# Fitting an antibody to a bacterial Fe-S cluster protector protein

The surface this antibody Fv covers on the bacterial Fe-S cluster protector protein is mostly helical. Hydrophobic side chains lie among charged ones, and a short loop and strand near the N-terminus form one edge.

Target sequence: MAEVTCARCEKVGPALDHLPMAGARGTLVRSRICVPCWELWVEESKLLINHHGIEVADPQQRKRLYPIMAEFLKLPEL

Starting design: VH: EVQLQQSGAELVKPGASVKLSCTASGFTSSYNEFHWVKQRPEQGLEWIGRINLSNRRTKYDPKFQGKATITADTSSNSAYLQLSSLTSEDTAVYYCSRNEGLLYLGYWGQGTLVTVSA VL: DIQMTQSPSSLSASLGGKVTITCKASQDISVGLAWYQHKPGKGPRLLIHYIFFLAPGIPSRFSGSGSGRDYSFSISNLEPEDIATYYCLQTRSLVTFGGGTKLEIK

Here is the predicted structure of the unmutated complex.
Amino acid sequence: MAEVTCARCEKVGPALDHLPMAGARGTLVRSRICVPCWELWVEESKLLINHHGIEVADPQQRKRLYPIMAEFLKLPEL
Amino acid sequence: EVQLQQSGAELVKPGASVKLSCTASGFTSSYNEFHWVKQRPEQGLEWIGRINLSNRRTKYDPKFQGKATITADTSSNSAYLQLSSLTSEDTAVYYCSRNEGLLYLGYWGQGTLVTVSA
Amino acid sequence: DIQMTQSPSSLSASLGGKVTITCKASQDISVGLAWYQHKPGKGPRLLIHYIFFLAPGIPSRFSGSGSGRDYSFSISNLEPEDIATYYCLQTRSLVTFGGGTKLEIK
Repeated sequence: MAEVTCARCEKVGPALDHLPMAGARGTLVRSRICVPCWELWVEESKLLINHHGIEVADPQQRKRLYPIMAEFLKLPEL
Repeated sequence: EVQLQQSGAELVKPGASVKLSCTASGFTSSYNEFHWVKQRPEQGLEWIGRINLSNRRTKYDPKFQGKATITADTSSNSAYLQLSSLTSEDTAVYYCSRNEGLLYLGYWGQGTLVTVSA
Repeated sequence: DIQMTQSPSSLSASLGGKVTITCKASQDISVGLAWYQHKPGKGPRLLIHYIFFLAPGIPSRFSGSGSGRDYSFSISNLEPEDIATYYCLQTRSLVTFGGGTKLEIK
């Protein structure tokens, strides 16, 4: 299993074994974020989605999450 | 239940040092940074700095470099703020704080009053 | 080093009314903006994170907006418990509080 020095928690941990999302953003996450920190984002983002009625099937509403994801994971914005 | 427990009030003399403590319990996040914030009487909030408990890496506001030293004890889930060469400008309430999930500085201690008096 | 200019420094309003507070950042801070309420004798309370997302338990009469360098915070339908000092906070590069706004209700 591949490892990564996680940009968020700064620990060495297991890397994702597949792209978690399409495109350059997925490549960035896989290369920089450990599995536990990615799973935390997935869990925490549910609160944003549910509390504020974000329609994740709508690409434009889904894009509202990207800057927040980048800030939470300590990644550059694309 | 999430709690940040801070040490008690301090009365100290100019020129001395003081060390304040903050202990966390009930947090579930693996991300483990403690922040320290100063509030002088009738003044606003000032961020002092932070420490990552996993690697003890610190960041400071430049105004507090040389004044403040933040340390941590990972085994007790605690952080400490040491203030050196105390003057009357250091009389303030000092808060510890930390993130939980998406809540940036969502949890706060009740504050520790430090009074610097001759 | 990002500076936050918060205005006004104080304001007074009537029960049931609405107030708006602004913060201007010295550079683009994207979504790295939060708002806090602070009452004497207590630690600050997170109201809003990521510009407009309410923290758990915060009523919808609190709101935030903005982008880039310019951000606003509003309280509608003012209640007596809203008497406090309010602060913006940027988290993009280190951490910086705005200077605060002391709210009184007449």

All structures and outcomes here are computed by a structural model, so they are plausible predictions that no measurement has confirmed. H: and L: mark the antibody's heavy and light chains, and residues without a prefix belong to the target. Numbering is sequential along each chain rather than following an antibody scheme. Each design is made from, and compared with, the best design so far.

## The helical face and the N-terminal edge

Q: What does H:L102S/L:V31P do in CDR-H3 and CDR-L1?

A: It is predicted to be severely damaging, and the starting design stays. H:Leu102 originally packs against Trp41, Glu44, Leu48 and Phe72, and L:Val31 against Pro67 and Ile68. The mutant cannot be placed with confidence, so its contacts are unknown. Serine probably leaves a hydrophobic site unfilled, though proline may also distort CDR-L1.

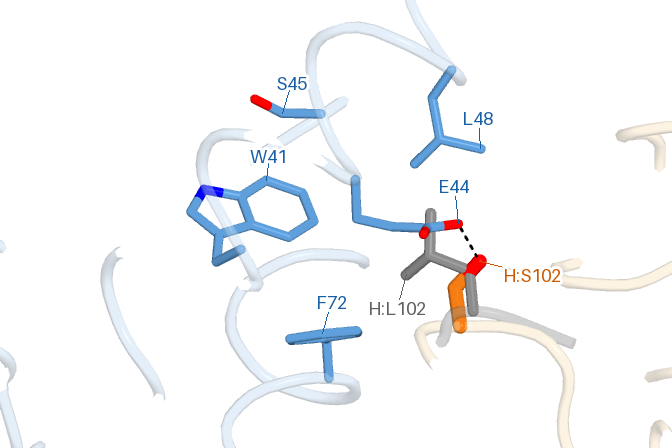
H:L102S is shown near Trp41, Glu44, Leu48 and Phe72, with the old side chain gray, the new one orange and target residues blue. The close-ups each come from a single predicted structure, whose polar contacts are dashed; the discussion ignores those that don't recur across predictions.

Q: How do two lysines, H:N52K/L:S30K, fare?

A: Predicted binding is reduced, and the pair is dropped. In CDR-H2, H:Asn52 only grazes the target, whereas lysine forms a salt bridge with Glu10 and a hydrogen bond to the Arg8 backbone. In CDR-L1, L:Lys30 replaces serine's hydrogen bond to Glu77 with a salt bridge. However, H:Tyr31 and H:Glu33 lose their bonds to Lys74, and L:Thr91 its bond to Glu71, which may outweigh the gains.

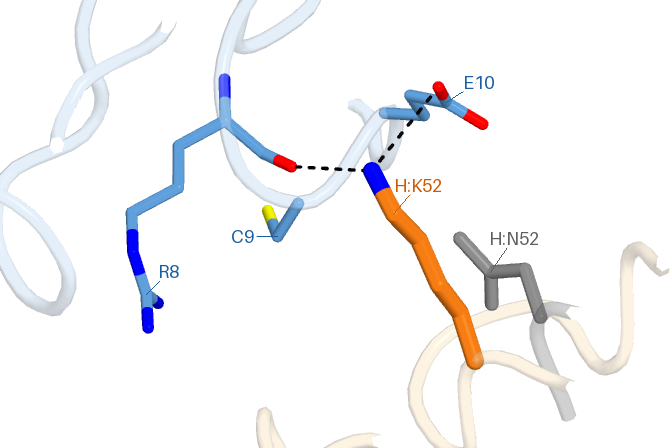
H:N52K is shown with Arg8, Cys9 and Glu10.

Q: What follows from H:S29T/H:Y31D in CDR-H1?

A: The pair is predicted to be neutral and is not kept. H:Thr29 packs on Leu40, which serine hardly reaches. H:Asp31 gives up tyrosine's contacts with Cys9 and Lys74 but forms a salt bridge with Arg8. Gains and losses may cancel.

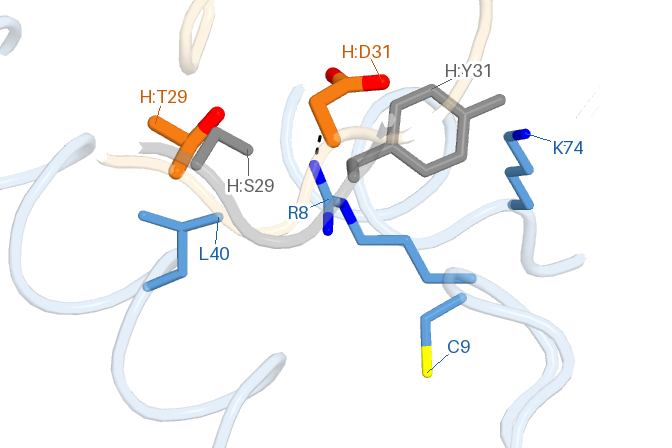
H:Y31D and H:S29T are shown with Arg8, Cys9, Leu40 and Lys74.

Q: What about H:N55S/L:T91F, in CDR-H2 and CDR-L3?

A: Predicted affinity is higher, making this the best design so far. H:Ser55 keeps asparagine's hydrogen bond to Glu10 and also packs against it, as H:Asn52 now does. L:Phe91 trades threonine's hydrogen bond to Glu71 for packing, while L:Arg92 gains a salt bridge to that glutamate. A closer fit at either site could be responsible.

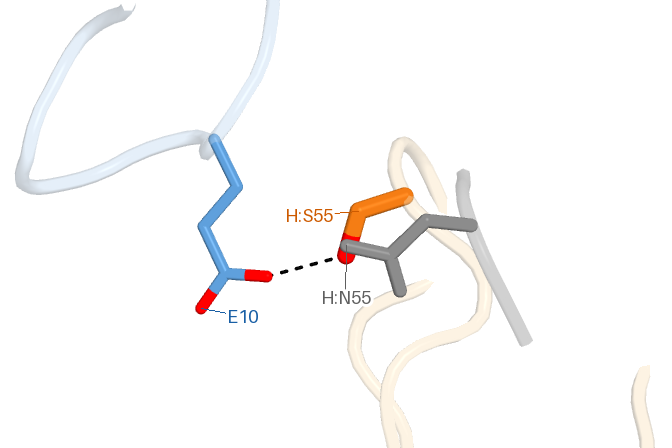
H:N55S is shown beside Glu10.

Q: What happens with H:S55N/L:S30K?

A: This pair is predicted to diminish binding and is discarded. H:Asn55 still hydrogen-bonds to Glu10, but both it and H:Asn52 stop packing there. L:Lys30 again forms a salt bridge with Glu77. Either the looser fit or the lysine could be the cost.

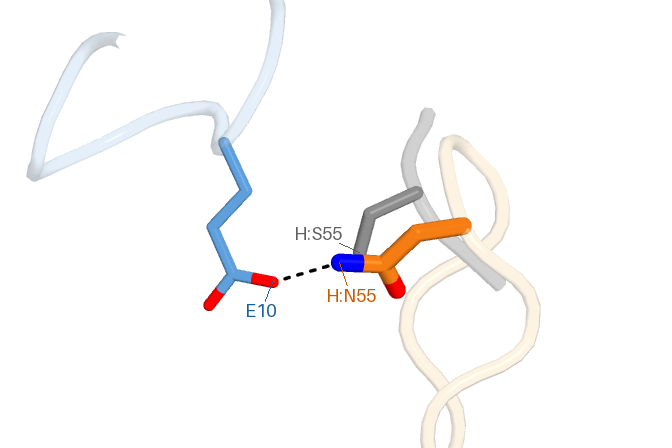
H:S55N is shown beside Glu10.

Q: What is the effect of H:S54A in CDR-H2?

A: It is predicted to be tolerated, with no gain, so serine stays. H:Ser54 rests on Lys11, while alanine only brushes Cys9 and Lys11. The hydroxyl appears to contribute little in this setting.

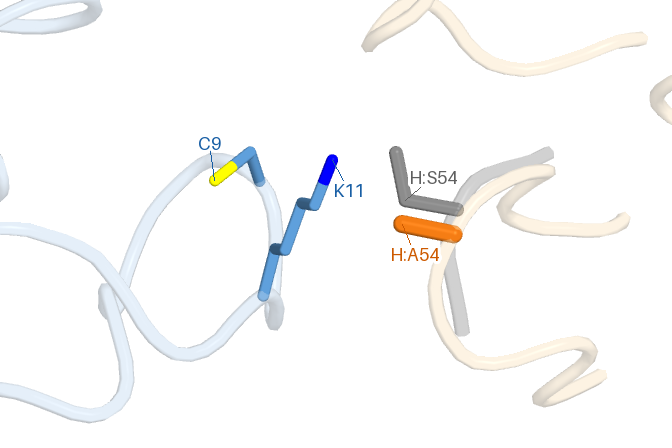
H:S54A is shown with Cys9 and Lys11.

## Around Glu71 and the neighbouring helices

Q: How does CDR-L3 respond to L:F91H/L:R92Y?

A: Predicted binding is essentially unchanged, and neither mutation is adopted. L:His91 packs on Glu71 as phenylalanine does and adds a hydrogen bond, and L:Tyr50 also bonds to Glu71. L:Tyr92 loses arginine's salt bridges to Glu71 and Glu77, and L:Phe53 slips off Ile68. The new hydrogen bonds may offset these losses.

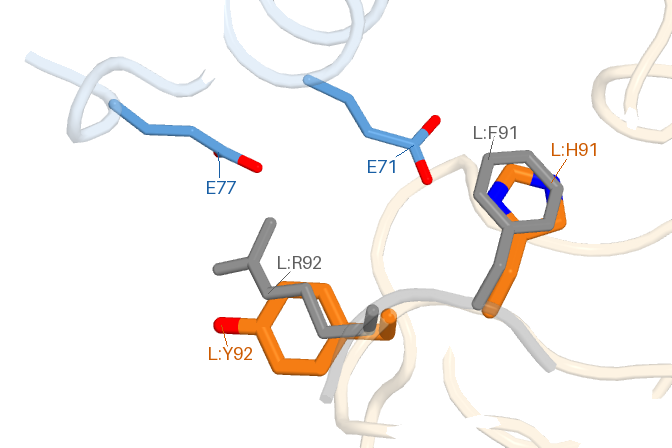
L:R92Y and L:F91H are shown with Glu71 and Glu77.

Q: What does H:L102Y do at the tip of CDR-H3?

A: It is predicted to be deleterious, so leucine remains. Tyrosine packs on Glu44, Leu47 and Leu48, but loses leucine's contacts with Trp41 and Phe72 and its backbone hydrogen bond to Glu44. The long, flat ring probably cannot settle where the branched side chain fits.

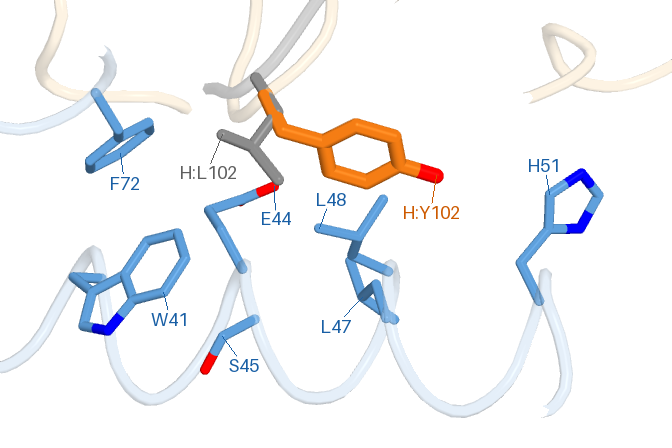
H:L102Y is shown among Trp41, Glu44, Leu47, Leu48 and Phe72.

Q: What comes of L:F91S?

A: Predicted affinity is lower, and phenylalanine stays. Serine hydrogen-bonds to Glu71 instead of packing on it, and L:Arg92 loses its salt bridge there. A ring lying against this glutamate seems worth more than a small hydrogen-bonding group.

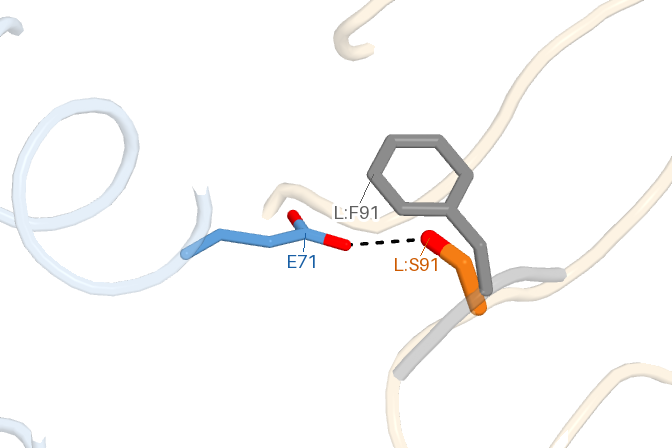
L:F91S is shown beside Glu71.

Q: How does L:L54P in CDR-L2 fare?

A: It is predicted to boost binding and joins the best design so far. The backbone of L:Leu54 hydrogen-bonds to His52, whereas proline only skims His51 and His52, so local contacts do not explain the gain. Elsewhere, L:Tyr50 gains a hydrogen bond to Glu71 as L:Arg92 loses its bridge there, and H:Arg50 no longer crowds the like-charged Lys74. Proline may act by stiffening or repositioning the loop.

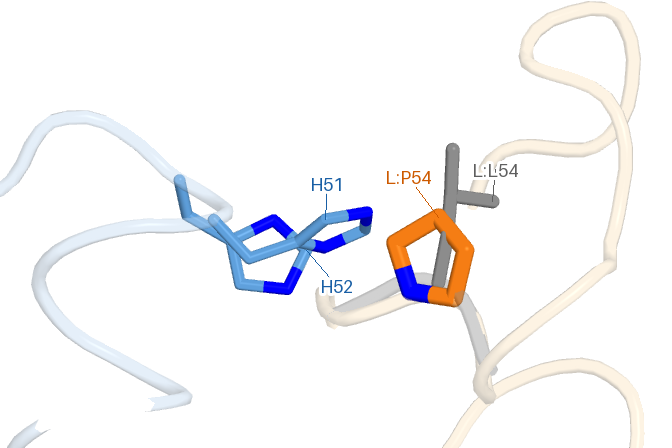
L:L54P is shown with His51 and His52.

Q: What is the result of H:S55T/L:F91L?

A: Predicted binding is sharply reduced, and both mutations are dropped. H:Thr55 packs on Glu10 without serine's hydrogen bond. L:Leu91 scarcely reaches Glu71, and L:Tyr50 loses its bond there, although L:Arg92 regains its bridge. Small changes in shape may thus loosen the hold on both glutamates.

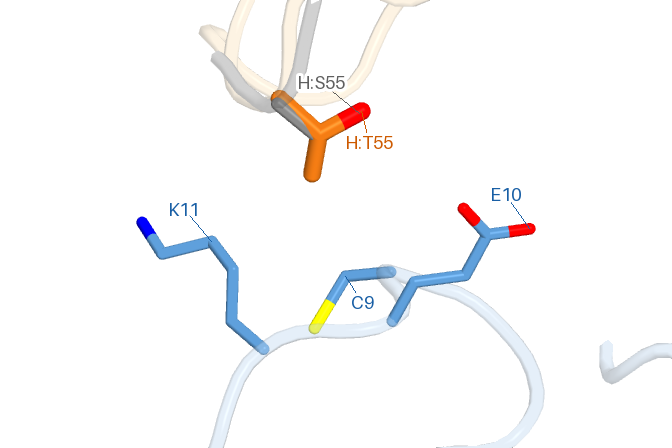
H:S55T is shown with Cys9, Glu10 and Lys11, with the old binder laid onto the new pose.

Q: What does L:F91S do now that L:Pro54 is present?

A: It is again predicted to be damaging and is not kept. Serine once more swaps packing on Glu71 for a hydrogen bond, and this time L:Tyr50 loses its bond to Glu71. The same outcome in both backgrounds supports a role for the ring.

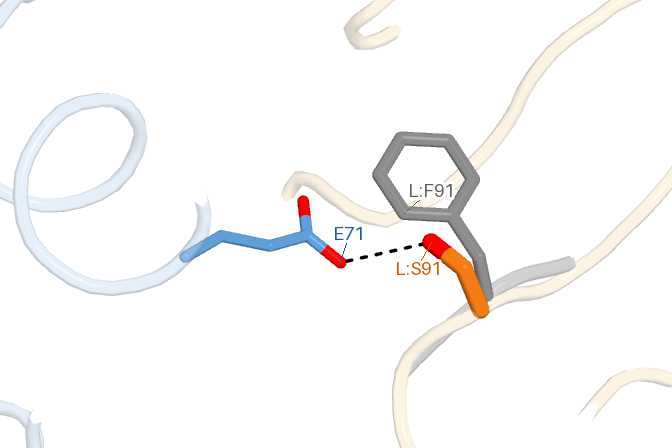
L:F91S is shown with Glu71.

## The loop around Cys9

Q: What does H:N52K/H:N99T bring to CDR-H2 and CDR-H3?

A: The pair is predicted to be advantageous and becomes the best design so far. Here H:Asn52 packs on Glu10 and bonds to the Cys9 backbone. Lysine keeps the packing, bonds to the Arg8 backbone instead and adds a salt bridge with Glu10. H:Tyr31 gains contacts with Arg8 and Pro36, and H:Ser54 a bond to the Cys9 backbone. Neither residue at H:99 steadily touches the target, though an indirect effect is possible. The earlier loss with H:Lys52 may reflect its partner, L:Lys30, or the different background.

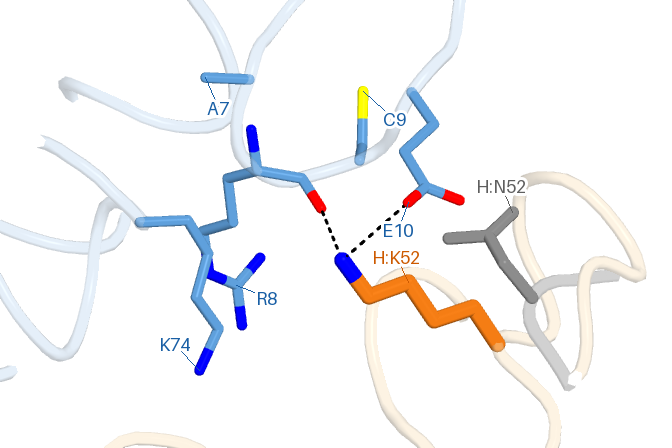
H:N52K is shown with Arg8, Cys9, Glu10 and Lys74.

Q: What follows from H:K52S/H:Y104P?

A: Predicted affinity falls, so the pair is set aside. H:Ser52 is too short to keep lysine's bonds to Arg8 and Glu10. H:Ser54 stops packing on Cys9, and L:Tyr50 loses its bond to Glu71. H:104 has no stable target contact either way, but proline could reshape CDR-H3.

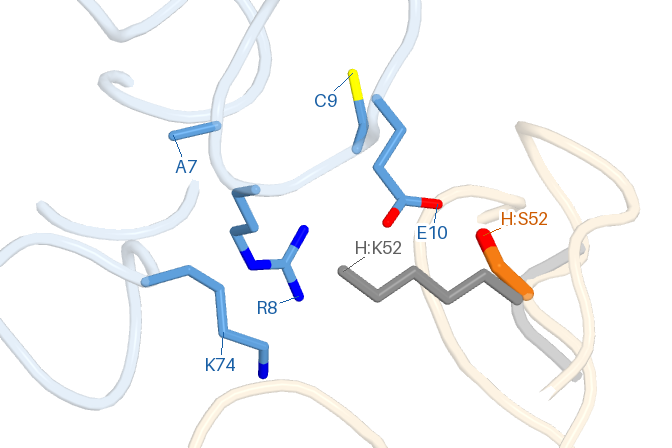
H:K52S is shown with Arg8, Cys9, Glu10 and Lys74.

Q: How do the larger side chains of H:Y31W/L:S30R fare?

A: They are predicted to be strongly deleterious and are discarded. H:Trp31 retains tyrosine's contacts with Arg8, Cys9 and Pro36 but loses Cys37 and Leu40. L:Arg30 replaces serine's hydrogen bond to Glu77 with a salt bridge, and L:Tyr50 lets go of Glu71. Extra bulk at either position may disturb the fit.

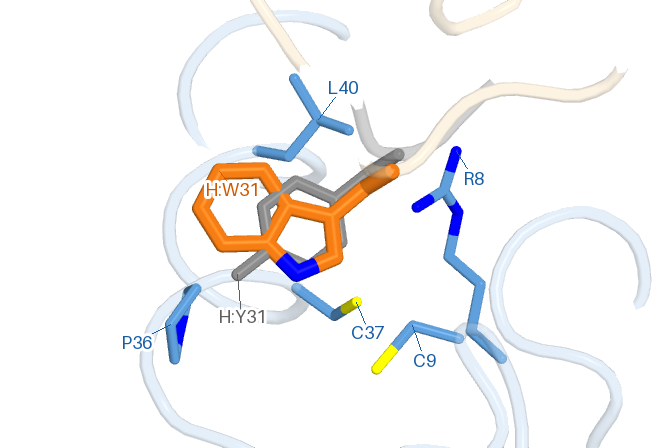
H:Y31W is shown with Arg8, Cys9, Pro36, Cys37 and Leu40.

Q: What happens when H:S55N/L:P54L restores two starting residues?

A: Predicted binding is reduced, so serine and proline stay. H:Asn55 hydrogen-bonds to the side chain and backbone of Glu10 but lacks serine's packing. L:Leu54, like proline, only skims His51 and His52. The result fits proline's earlier benefit and leaves serine's share uncertain.

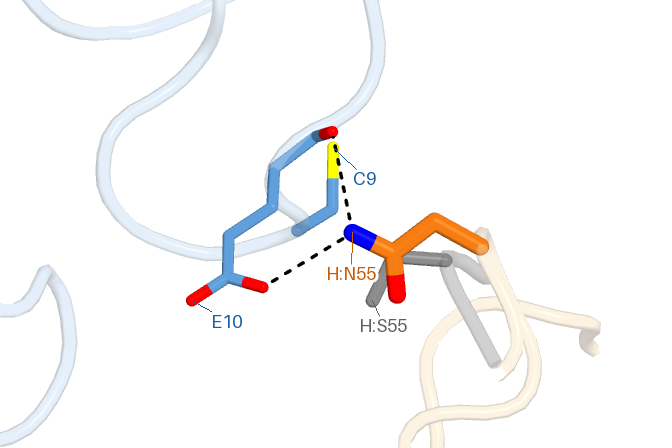
H:S55N is shown with Cys9 and Glu10.

## The helical face near Ile68 and Phe72

Q: What is the effect of L:Y50Q in CDR-L2?

A: It is predicted to diminish binding, and tyrosine is retained. Glutamine still packs on Ile68 but loses both the packing and the hydrogen bond with Glu71. Tyrosine probably suits this spot because its ring covers nonpolar surface while its hydroxyl reaches the carboxylate.

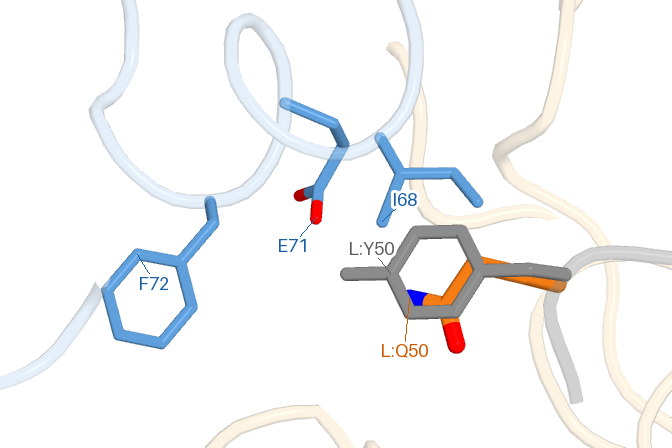
L:Y50Q is shown with Ile68, Glu71 and Phe72.

Q: What does H:G101L/L:S30V do?

A: Predicted affinity is lower, and the pair is not adopted. H:Leu101 packs on Leu40, Glu44 and Phe72, where glycine makes little contact, but H:Leu102 loses its backbone bond to Glu44. L:Val30 cannot make serine's hydrogen bond to Glu77. The added packing apparently fails to repay these losses.

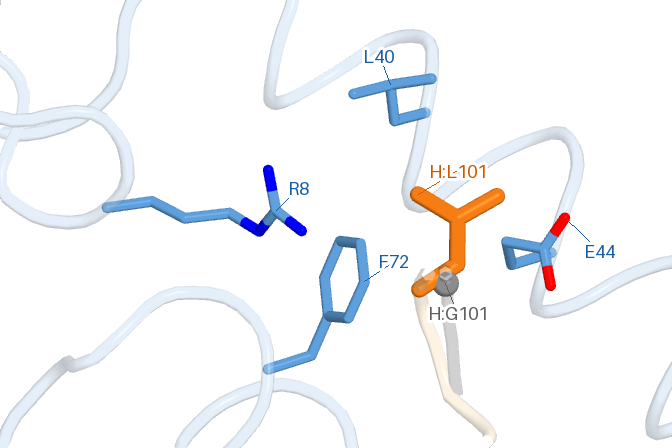
H:G101L is shown with Arg8, Leu40, Glu44 and Phe72.

## What this target wants from a binder

The best design overall carries H:N52K/H:N55S/H:N99T/L:L54P/L:T91F. Its interface is modelled with confidence, and its predicted binding is greatly improved over the start.

Final design: VH: EVQLQQSGAELVKPGASVKLSCTASGFTSSYNEFHWVKQRPEQGLEWIGRIKLSSRRTKYDPKFQGKATITADTSSNSAYLQLSSLTSEDTAVYYCSRTEGLLYLGYWGQGTLVTVSA VL: DIQMTQSPSSLSASLGGKVTITCKASQDISVGLAWYQHKPGKGPRLLIHYIFFPAPGIPSRFSGSGSGRDYSFSISNLEPEDIATYYCLQFRSLVTFGGGTKLEIK

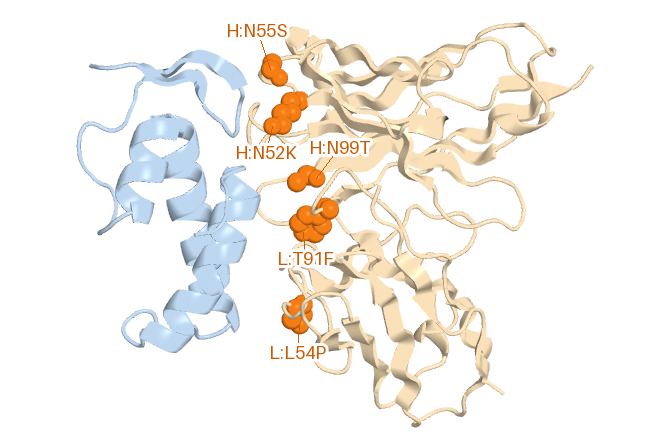
The whole final complex is shown with the target pale blue, the binder pale orange and side chains that differ from the start as orange spheres.

On the helical face, the predictions favor leucine at H:102, fitted against Trp41, Leu48 and Phe72, with glycine beside it at H:101. L:Val31 and L:Phe53 extend the hydrophobic contact over Ile68 and its neighbours. Around Glu71 they favor rings: tyrosine at L:50 and phenylalanine at L:91, where histidine is tolerated alongside L:Tyr92. Proline at L:54 helps, apparently indirectly.

At the N-terminal edge, the favored arrangement is a long, positive H:Lys52 and a small H:Ser55 holding Glu10, with H:Tyr31 against Cys9 and Pro36. Support for these comes from paired mutations, with H:Thr99 accompanying the lysine. Near Glu77, L:Ser30 and L:Arg92 supply a hydrogen bond and a salt bridge.

The predictions argue against tyrosine at H:102, glutamine at L:50 and serine at L:91. Every design that replaces L:Ser30 also fares worse, though always with a second mutation present. A new salt bridge or extra bulk is best judged by the contacts it displaces as well as those it makes.